# Reading a minibinder's interface with a DsrE family protein

An isoleucine sits in the first turn of a helix on our target, a DsrE family protein, and two helices of a 74-residue minibinder meet around it. The structures and binding outcomes here are all computed predictions, with no measured affinities behind them.

Target sequence: MKVVFHVSESTHCIPAFNSATNLLKARNGKYTDIHIVFTGSAISTLIADSDESPNWETLQQANVILLACENAMRANSITLDRLLMGVSSVTAGILALVEHQQEGYFYIKP

Starting binder: SEEYAQLLKEVALAYDNAGSDEEFLAEMRALLKNSDLSSAEKFAIAQQMKGLVFDDLKTDEAKQTFLDIKNAYS

In silico complex, binder last:
């Protein structure tokens, strides 16, 4: 199963964490490829010492892939080196979401 | 179809590259108008884009413009 979550606001972080955690639990070790694409103001929650970063680290330990939109990073004056270790960037967040869906990812916006 | 998939990616990239909602909406309108896809396919593209970006449009006027573009193909 392939799923892409879209997190565009910091207020969506807890729902996204809970949804990803519950999906992994319901899958019970079956193949589950989870990506999270961060756009808009949500990009600041990926800063390494943010209040939200422990939840993102927990998901990374569960092999959830975190993808930061470069356009959102520029709009918020955030460079990749300020983000949690292991976060990858994508050039364009909405394009990445479209491409994921075309590759068979189910889209979820918590 | 590949043409559908490619146009959807182009509209998505227009959102990502736009400096304002108005620039995005102008580019989306032009991309859909200039495409040889059917009205049903253009409506489906606009409906997919609605799920991706509609809530993030900054004003009621921008939201209404989006709906006007989409509903032109309904």
């Amino acid at each position: 199963m392939k799923v892409v979550f879209h997190v565009s606001e910091s207020t969506h972080c807890i729902p996204a964490f809970n949804s990803a955690t519950n999906l992994l639990k319901a899958r019970n070790g079956k193949y589950t490829d989870i990506h999270i694409v961060f756009t808009g103001s949500a990009i600041s929650t990926l800063i390494a010492d943010s209040d939200e970063s422990p939840n993102w680290e927990t998901l990374q330990q569960a092999n959830v892939i975190l993808l930061a939109c470069e356009n959102a990073m520029r709009a918020n004056s955030i460079t990749l080196d300020r983000l949690l270790m292991g976060v990858s960037s994508v050039t364009a967040g909405i394009l990445a979401l479209v491409e994921h869906q075309q590759e068979g990812y189910f889209y979820i916006k918590p | 179809s590949e043409e559908y998939a490619q146009l959807l990616k182009e509209v998505a990239l227009a959102y990502d590259n736009a400096g304002s909602d108005e620039e995005f909406l102008a580019e989306m309108r032009a991309l859909l108008k200039n495409s040889d896809l059917s009205s049903a396919e253009k409506f489906a593209i606009a409906q997919q884009m609605k799920g991706l970006v509609f809530d993030d449009l900054k004003t009621d006027e921008a939201k209404q413009t989006f709906l006007d573009i989409k509903n032109a193909y309904s």

Each mutant is built from the running best and compared with it, beginning with the starting binder.

1. Q: Suppose we introduce p.Lys9Arg in the binder's first helix. What happens to binding? A: Predicted binding increases. Like lysine, arginine rests against the target's Leu95 and Glu99, but it also hydrogen-bonds to Gln102. Its longer reach and extra donors probably explain the gain, and Arg9 is carried forward.

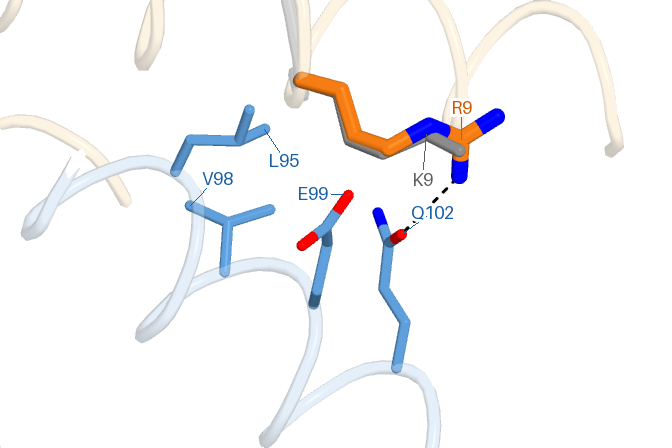
The p.Lys9Arg mutation, with the old side chain gray, the new one orange, and target Leu95, Val98, Glu99 and Gln102 blue. Dashes in these pictures mark polar contacts in a single prediction; only those that persist from model to model count as bonds in the text.

2. Q: Does p.Asp56Asn, in the third helix, bring about stronger binding than the running best? A: No, modelled binding weakens sharply. Binder Asp56 forms a salt bridge with target Lys109, despite lying near the target's negatively charged Glu9. Asparagine only grazes target Ser8. Losing the bridge seems to outweigh both the relief from repulsion and a new hydrogen bond from binder Gln48 to target Gln101.

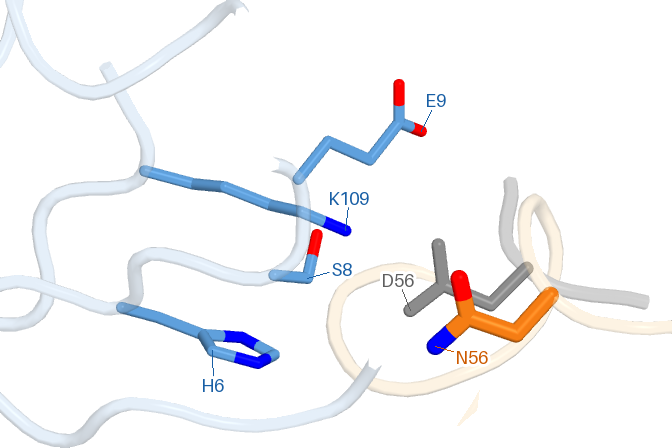
The p.Asp56Asn mutation beside target His6, Ser8, Glu9 and Lys109.

3. Q: Does the p.Val53Lys mutant hold the target more tightly? A: Seemingly not; its predicted grip loosens greatly. Val53, on the binder's third helix, leans on target Ile94, the central isoleucine. With lysine, the binder cannot be placed reliably, plausibly because a charge is costly against this hydrophobic surface.

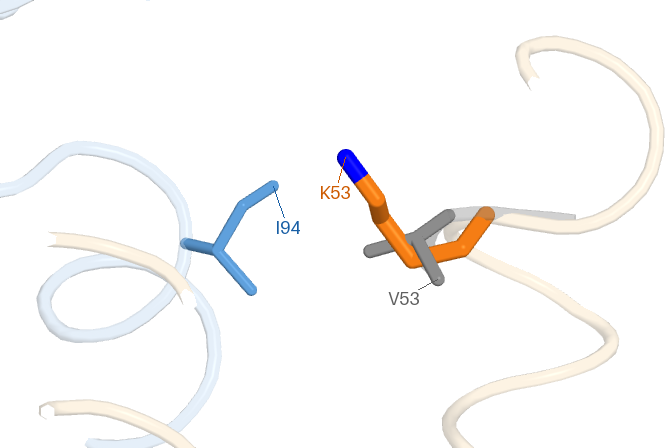
The p.Val53Lys mutant laid onto the earlier pose, with target Ile94.

4. Q: What happens if we go with p.Asp55Thr and p.Asp56Ala? A: Computed binding gets much weaker. In the third helix, binder Asp55 only brushes target Lys109, while Asp56 pairs with its charge. Removing both acids leaves no dependable binding arrangement. The lost salt bridge is the likelier cause, though the two mutations are not separated.

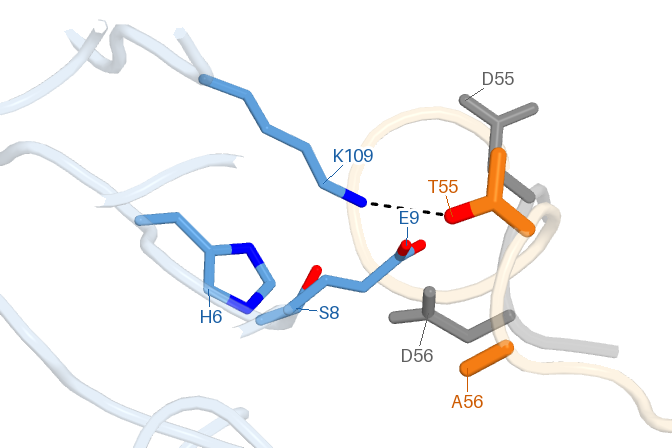
The p.Asp55Thr and p.Asp56Ala mutations near target His6, Ser8, Glu9 and Lys109.

5. Q: Are p.Arg9Leu and p.Asp16Met together expected to increase affinity? A: No; a large decrease is expected. Asp16, on the binder's first helix, accepts hydrogen bonds from the backbone of target Gly93, Ile94 and Leu95. A helix's first turn has unpaired NH groups, which a carboxylate caps well. Methionine cannot replace that cap, nor can leucine supply arginine's bond to target Gln102. Either loss could matter, and the mutant's placement is uncertain.

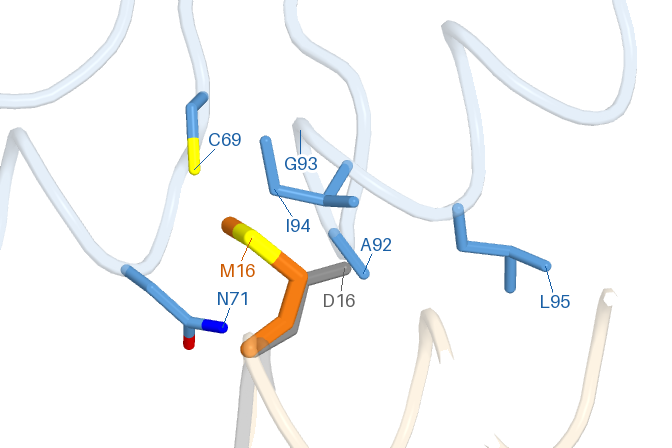
The p.Asp16Met mutation overlaid on the earlier pose, near target Asn71, Gly93, Ile94 and Leu95.

6. Q: Is the p.Asp16Glu mutant a stronger binder? A: No, it is predicted to be far weaker. Glutamate keeps the charge and the bonds to the backbone of target Gly93 and Ile94, but misses that of Leu95. One extra methylene appears to make the cap a poorer fit.

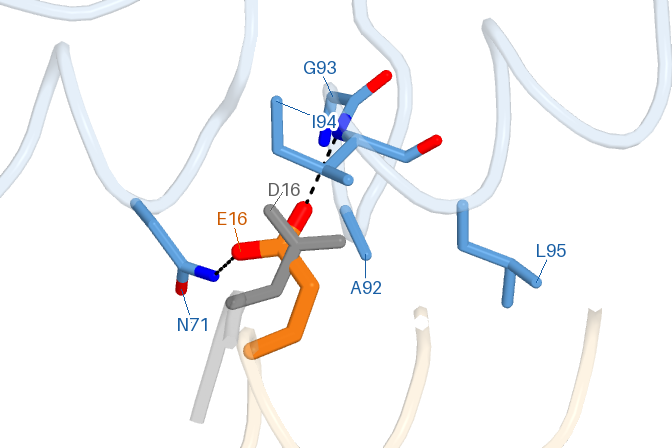
The p.Asp16Glu mutation with target Asn71 and Ala92 through Leu95.

7. Q: Say we introduce p.Leu13Phe and p.Asp56Ile. What happens to binding? A: It decreases steeply in the prediction. In the first helix, binder Phe13 settles against target Leu95, which leucine scarcely reaches. Binder Ile56 meets target Ile94 but gives up the salt bridge to Lys109, which binder Asp55 takes over. These new contacts apparently fail to compensate, although neither mutation is tested alone.

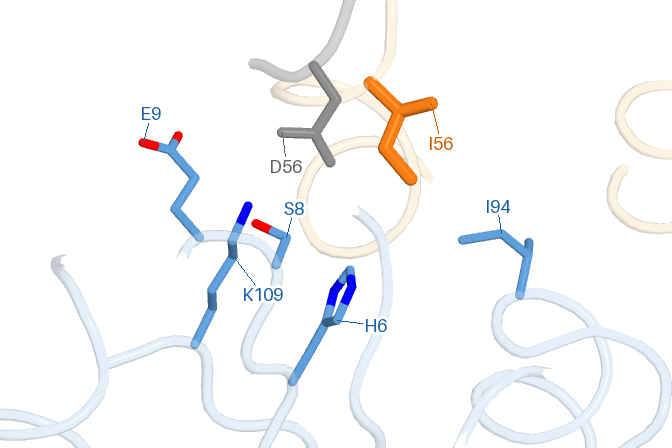
The p.Asp56Ile mutation among target His6, Ser8, Glu9, Ile94 and Lys109.

8. Q: Does p.Asp16Leu give stronger binding than the running best? A: No, predicted binding weakens greatly. Leucine branches much like aspartate, but its side chain cannot accept hydrogen bonds from the target's backbone. No convincing complex emerges, suggesting that shape alone is insufficient here.

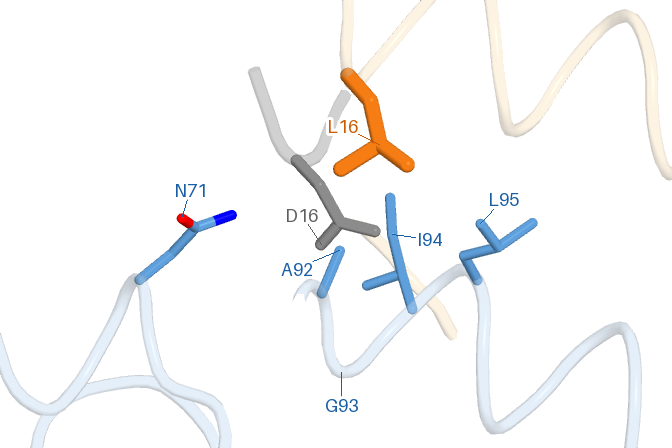
The p.Asp16Leu mutation beside target Asn71 and Ala92 through Leu95.

9. Q: Does the p.Asp56Thr mutant hold on more tightly? A: Seemingly not; its modelled grip loosens. Threonine loses the salt bridge to target Lys109 and finds no lasting contact of its own. The setback is smaller than with asparagine, a difference the contacts do not explain.

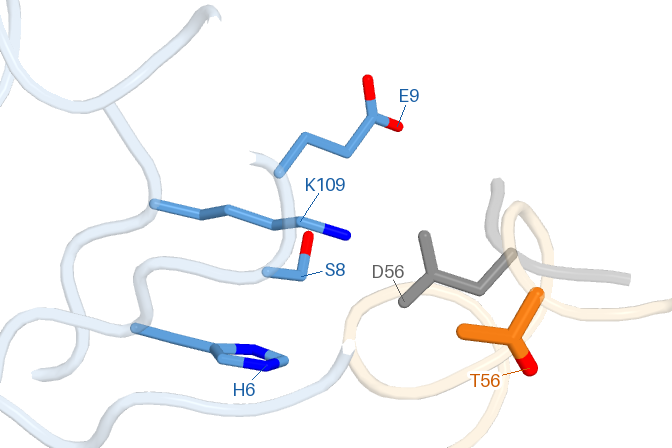
The p.Asp56Thr mutation with target His6, Ser8, Glu9 and Lys109.

10. Q: What happens if we go with p.Leu52Met in the third helix? A: Predicted binding improves. Leucine lies against target Ile94, Leu97 and Tyr107. Methionine trades Leu97 for Val98, keeps the others, and gains a backbone hydrogen bond to target Lys109. Its flexible, unbranched side chain may let the helix seat more comfortably on this hydrophobic patch. Met52 joins Arg9 in the running best.

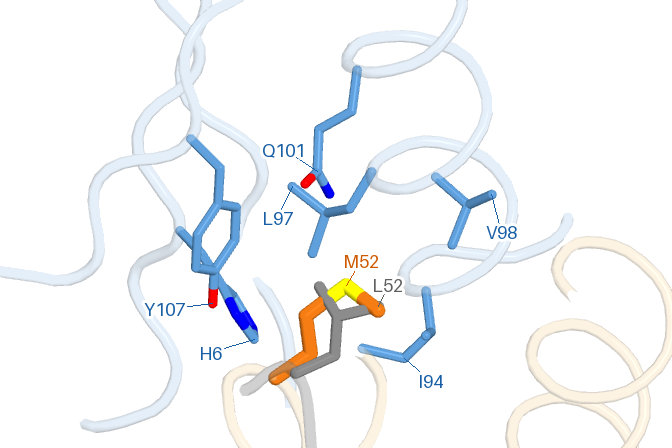
The p.Leu52Met mutation among target Ile94, Leu97, Val98 and Tyr107.

11. Q: Are p.Arg9Trp and p.Met52Tyr expected to raise affinity? A: No; a large drop is expected. Rigid rings replace the arginine that bonds to target Gln102 and the methionine that nestles against target Ile94, Val98 and Tyr107. Crowding is plausible, but there is no trustworthy model of this complex, and either mutation could be responsible.

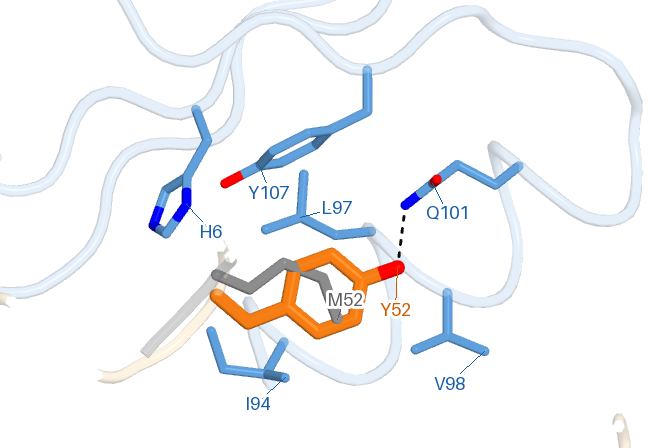
The p.Met52Tyr mutation near target Ile94, Leu97, Val98 and Tyr107.

12. Q: Is the mutant with p.Arg9Thr and p.Met52Leu a stronger binder? A: No, it is computed to be much weaker. Threonine still touches target Leu95 but loses the bond to Gln102, while leucine resumes its earlier contacts without the backbone bond to target Lys109. Binder Ala5 and Ala12 also let go of target Gln102 and Val98, respectively, hinting that the first helix shifts.

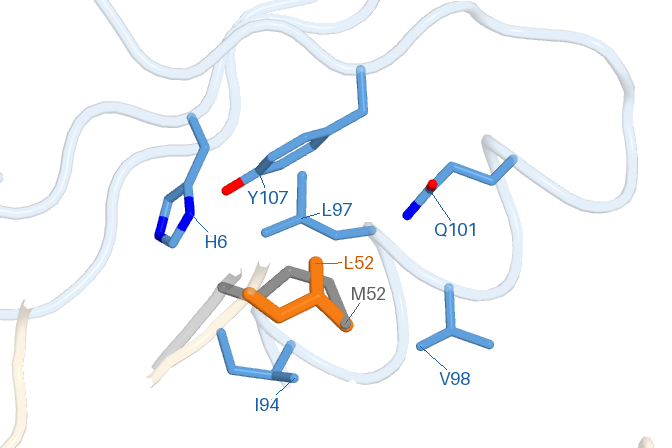
The p.Met52Leu mutation with target Ile94, Leu97, Val98 and Tyr107.

13. Q: Suppose we introduce p.Glu41Asp and p.Gly51Ala, both in the third helix. What happens to binding? A: Modelled binding increases. Binder position 41 has no persistent target contact with either acid. Binder Gly51 only skims target Tyr107 and Lys109, whereas alanine makes a backbone hydrogen bond to Tyr107. Alanine also favors helices and may steady this stretch, but the credit belongs to the pair. Both are carried forward.

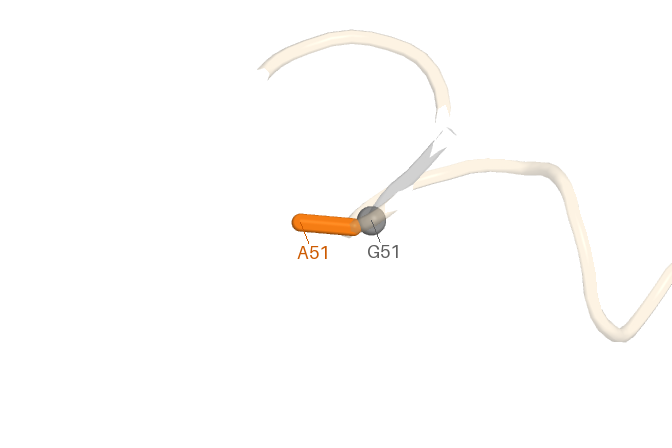
The p.Gly51Ala mutation, with no target residue near enough to be drawn.

14. Q: Do p.Tyr15Phe and p.Asp16Glu bring about stronger binding than the running best? A: No, predicted binding weakens. Either ring at binder position 15, in the first helix, contacts target Ile94, and this time glutamate keeps the whole cap. Across the interface, however, binder Met52 loses its bond to target Lys109, and binder Asp56 loses one it now makes to target Ser8. Accommodating the longer acid may displace the third helix, though phenylalanine's share is unknown.

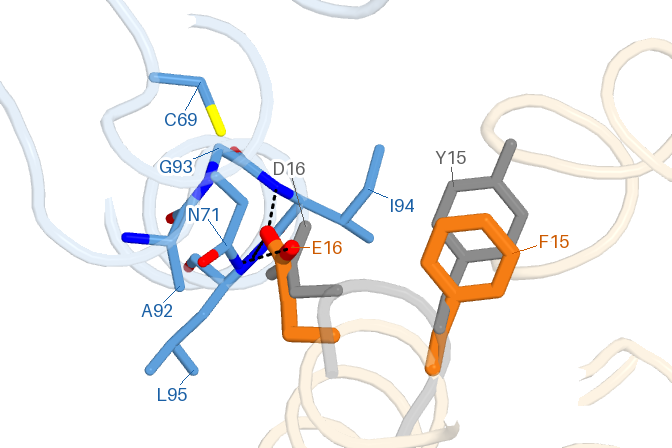
The p.Tyr15Phe and p.Asp16Glu mutations near target Cys69, Asn71 and Ala92 through Leu95.

15. Q: Does the p.Asp16Phe mutant cling more tightly to the target? A: Seemingly not; its computed hold is far looser. A bulky ring replaces the capping carboxylate, and the binder's position becomes unclear. Phenylalanine probably leaves the target's backbone NH groups without a partner.

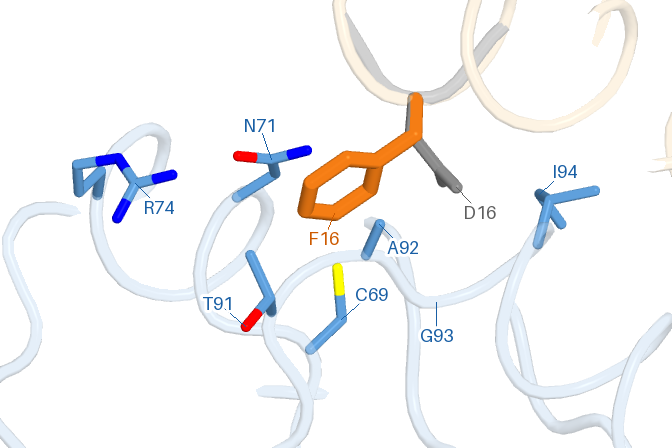
The p.Asp16Phe mutant laid onto the earlier pose, with target Cys69, Asn71, Arg74 and Thr91 through Ile94.

16. Q: What happens if we go with p.Asp16Thr? A: Predicted binding gets much weaker. Threonine touches only target Ala92, and the capping bonds vanish. Binder Arg9 also leaves target Leu95, and binder Ala12 moves from target Ile94 to Leu95. Being small and polar does not seem to be enough.

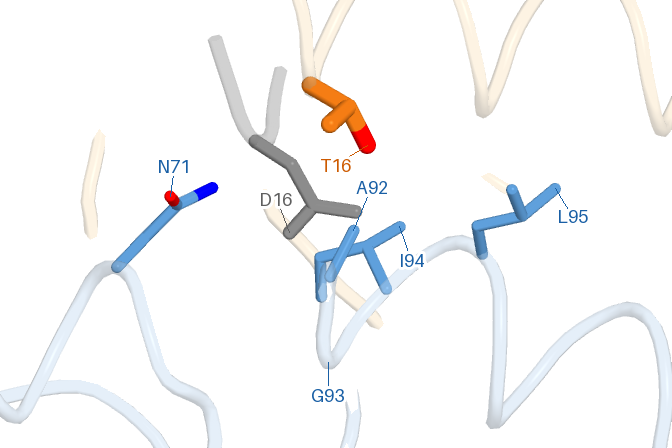
The p.Asp16Thr mutation beside target Asn71 and Ala92 through Leu95.

17. Q: Are p.Asp16Asn and p.Asp56Asn expected to increase affinity? A: No; a steep decrease is expected. Binder Asn16 bonds to target Asn71 but no longer caps the helix. Binder Asn56 has no stable partner, leaving target Lys109 to pair with binder Asp55. Since both amides keep roughly the original shape, the result points to charge, without showing how much each position contributes.

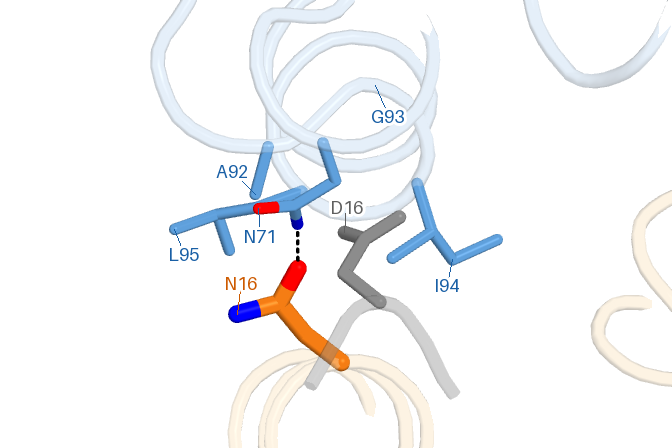
The p.Asp16Asn mutation with target Asn71 and Ala92 through Leu95.

18. Q: Is the p.Arg9Phe mutant a stronger binder? A: No, it is modelled as far weaker. The ring spreads over target Leu95, Val98 and Gln102 but cannot make arginine's hydrogen bond, and binder Asp16 sits less snugly against target Gly93. Broader packing appears to be a poor trade for that polar link.

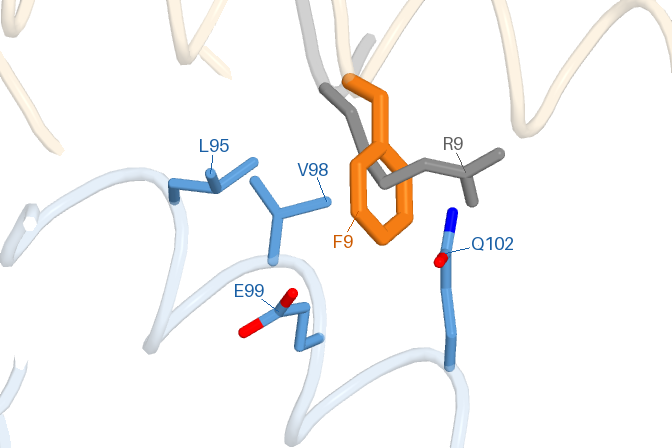
The p.Arg9Phe mutation among target Leu95, Val98, Glu99 and Gln102.

The overall best is mutant 13, which carries p.Lys9Arg, p.Glu41Asp, p.Gly51Ala and p.Leu52Met. It is predicted to bind far better than the starting design, and its interface is modelled with confidence.

Final binder: SEEYAQLLREVALAYDNAGSDEEFLAEMRALLKNSDLSSADKFAIAQQMKAMVFDDLKTDEAKQTFLDIKNAYS

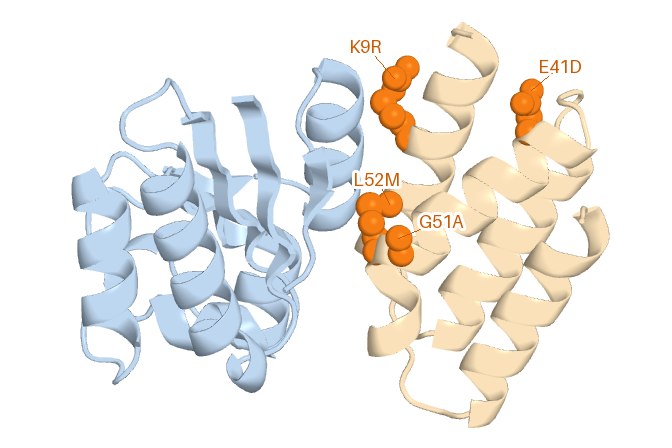
The whole final complex, with the target pale blue, the binder pale orange, and side chains that differ from the start as orange spheres.

## What this target wants from a binder

The predictions favor hydrophobic contact around target Ile94 and Val98, supplied by binder Leu8, Ala12, Tyr15, Met52 and Val53. Flexible methionine is preferred to leucine at position 52. Binder Ala51 adds a backbone bond to target Tyr107, though its benefit is seen only together with binder Asp41.

They also favor three polar anchors on the binder. Asp16 caps the target helix at Gly93 through Leu95, apparently needing both its charge and its short reach. Asp56 pairs with target Lys109, and Arg9 reaches target Gln102.

The changes to avoid, by the same predictions, are lengthening or neutralizing binder Asp16, removing the charge at position 56, putting lysine at 53, and exchanging Arg9 for phenylalanine. Other uncharged residues at 9, and tyrosine at 52, are also suspect, although they appear only in double mutants.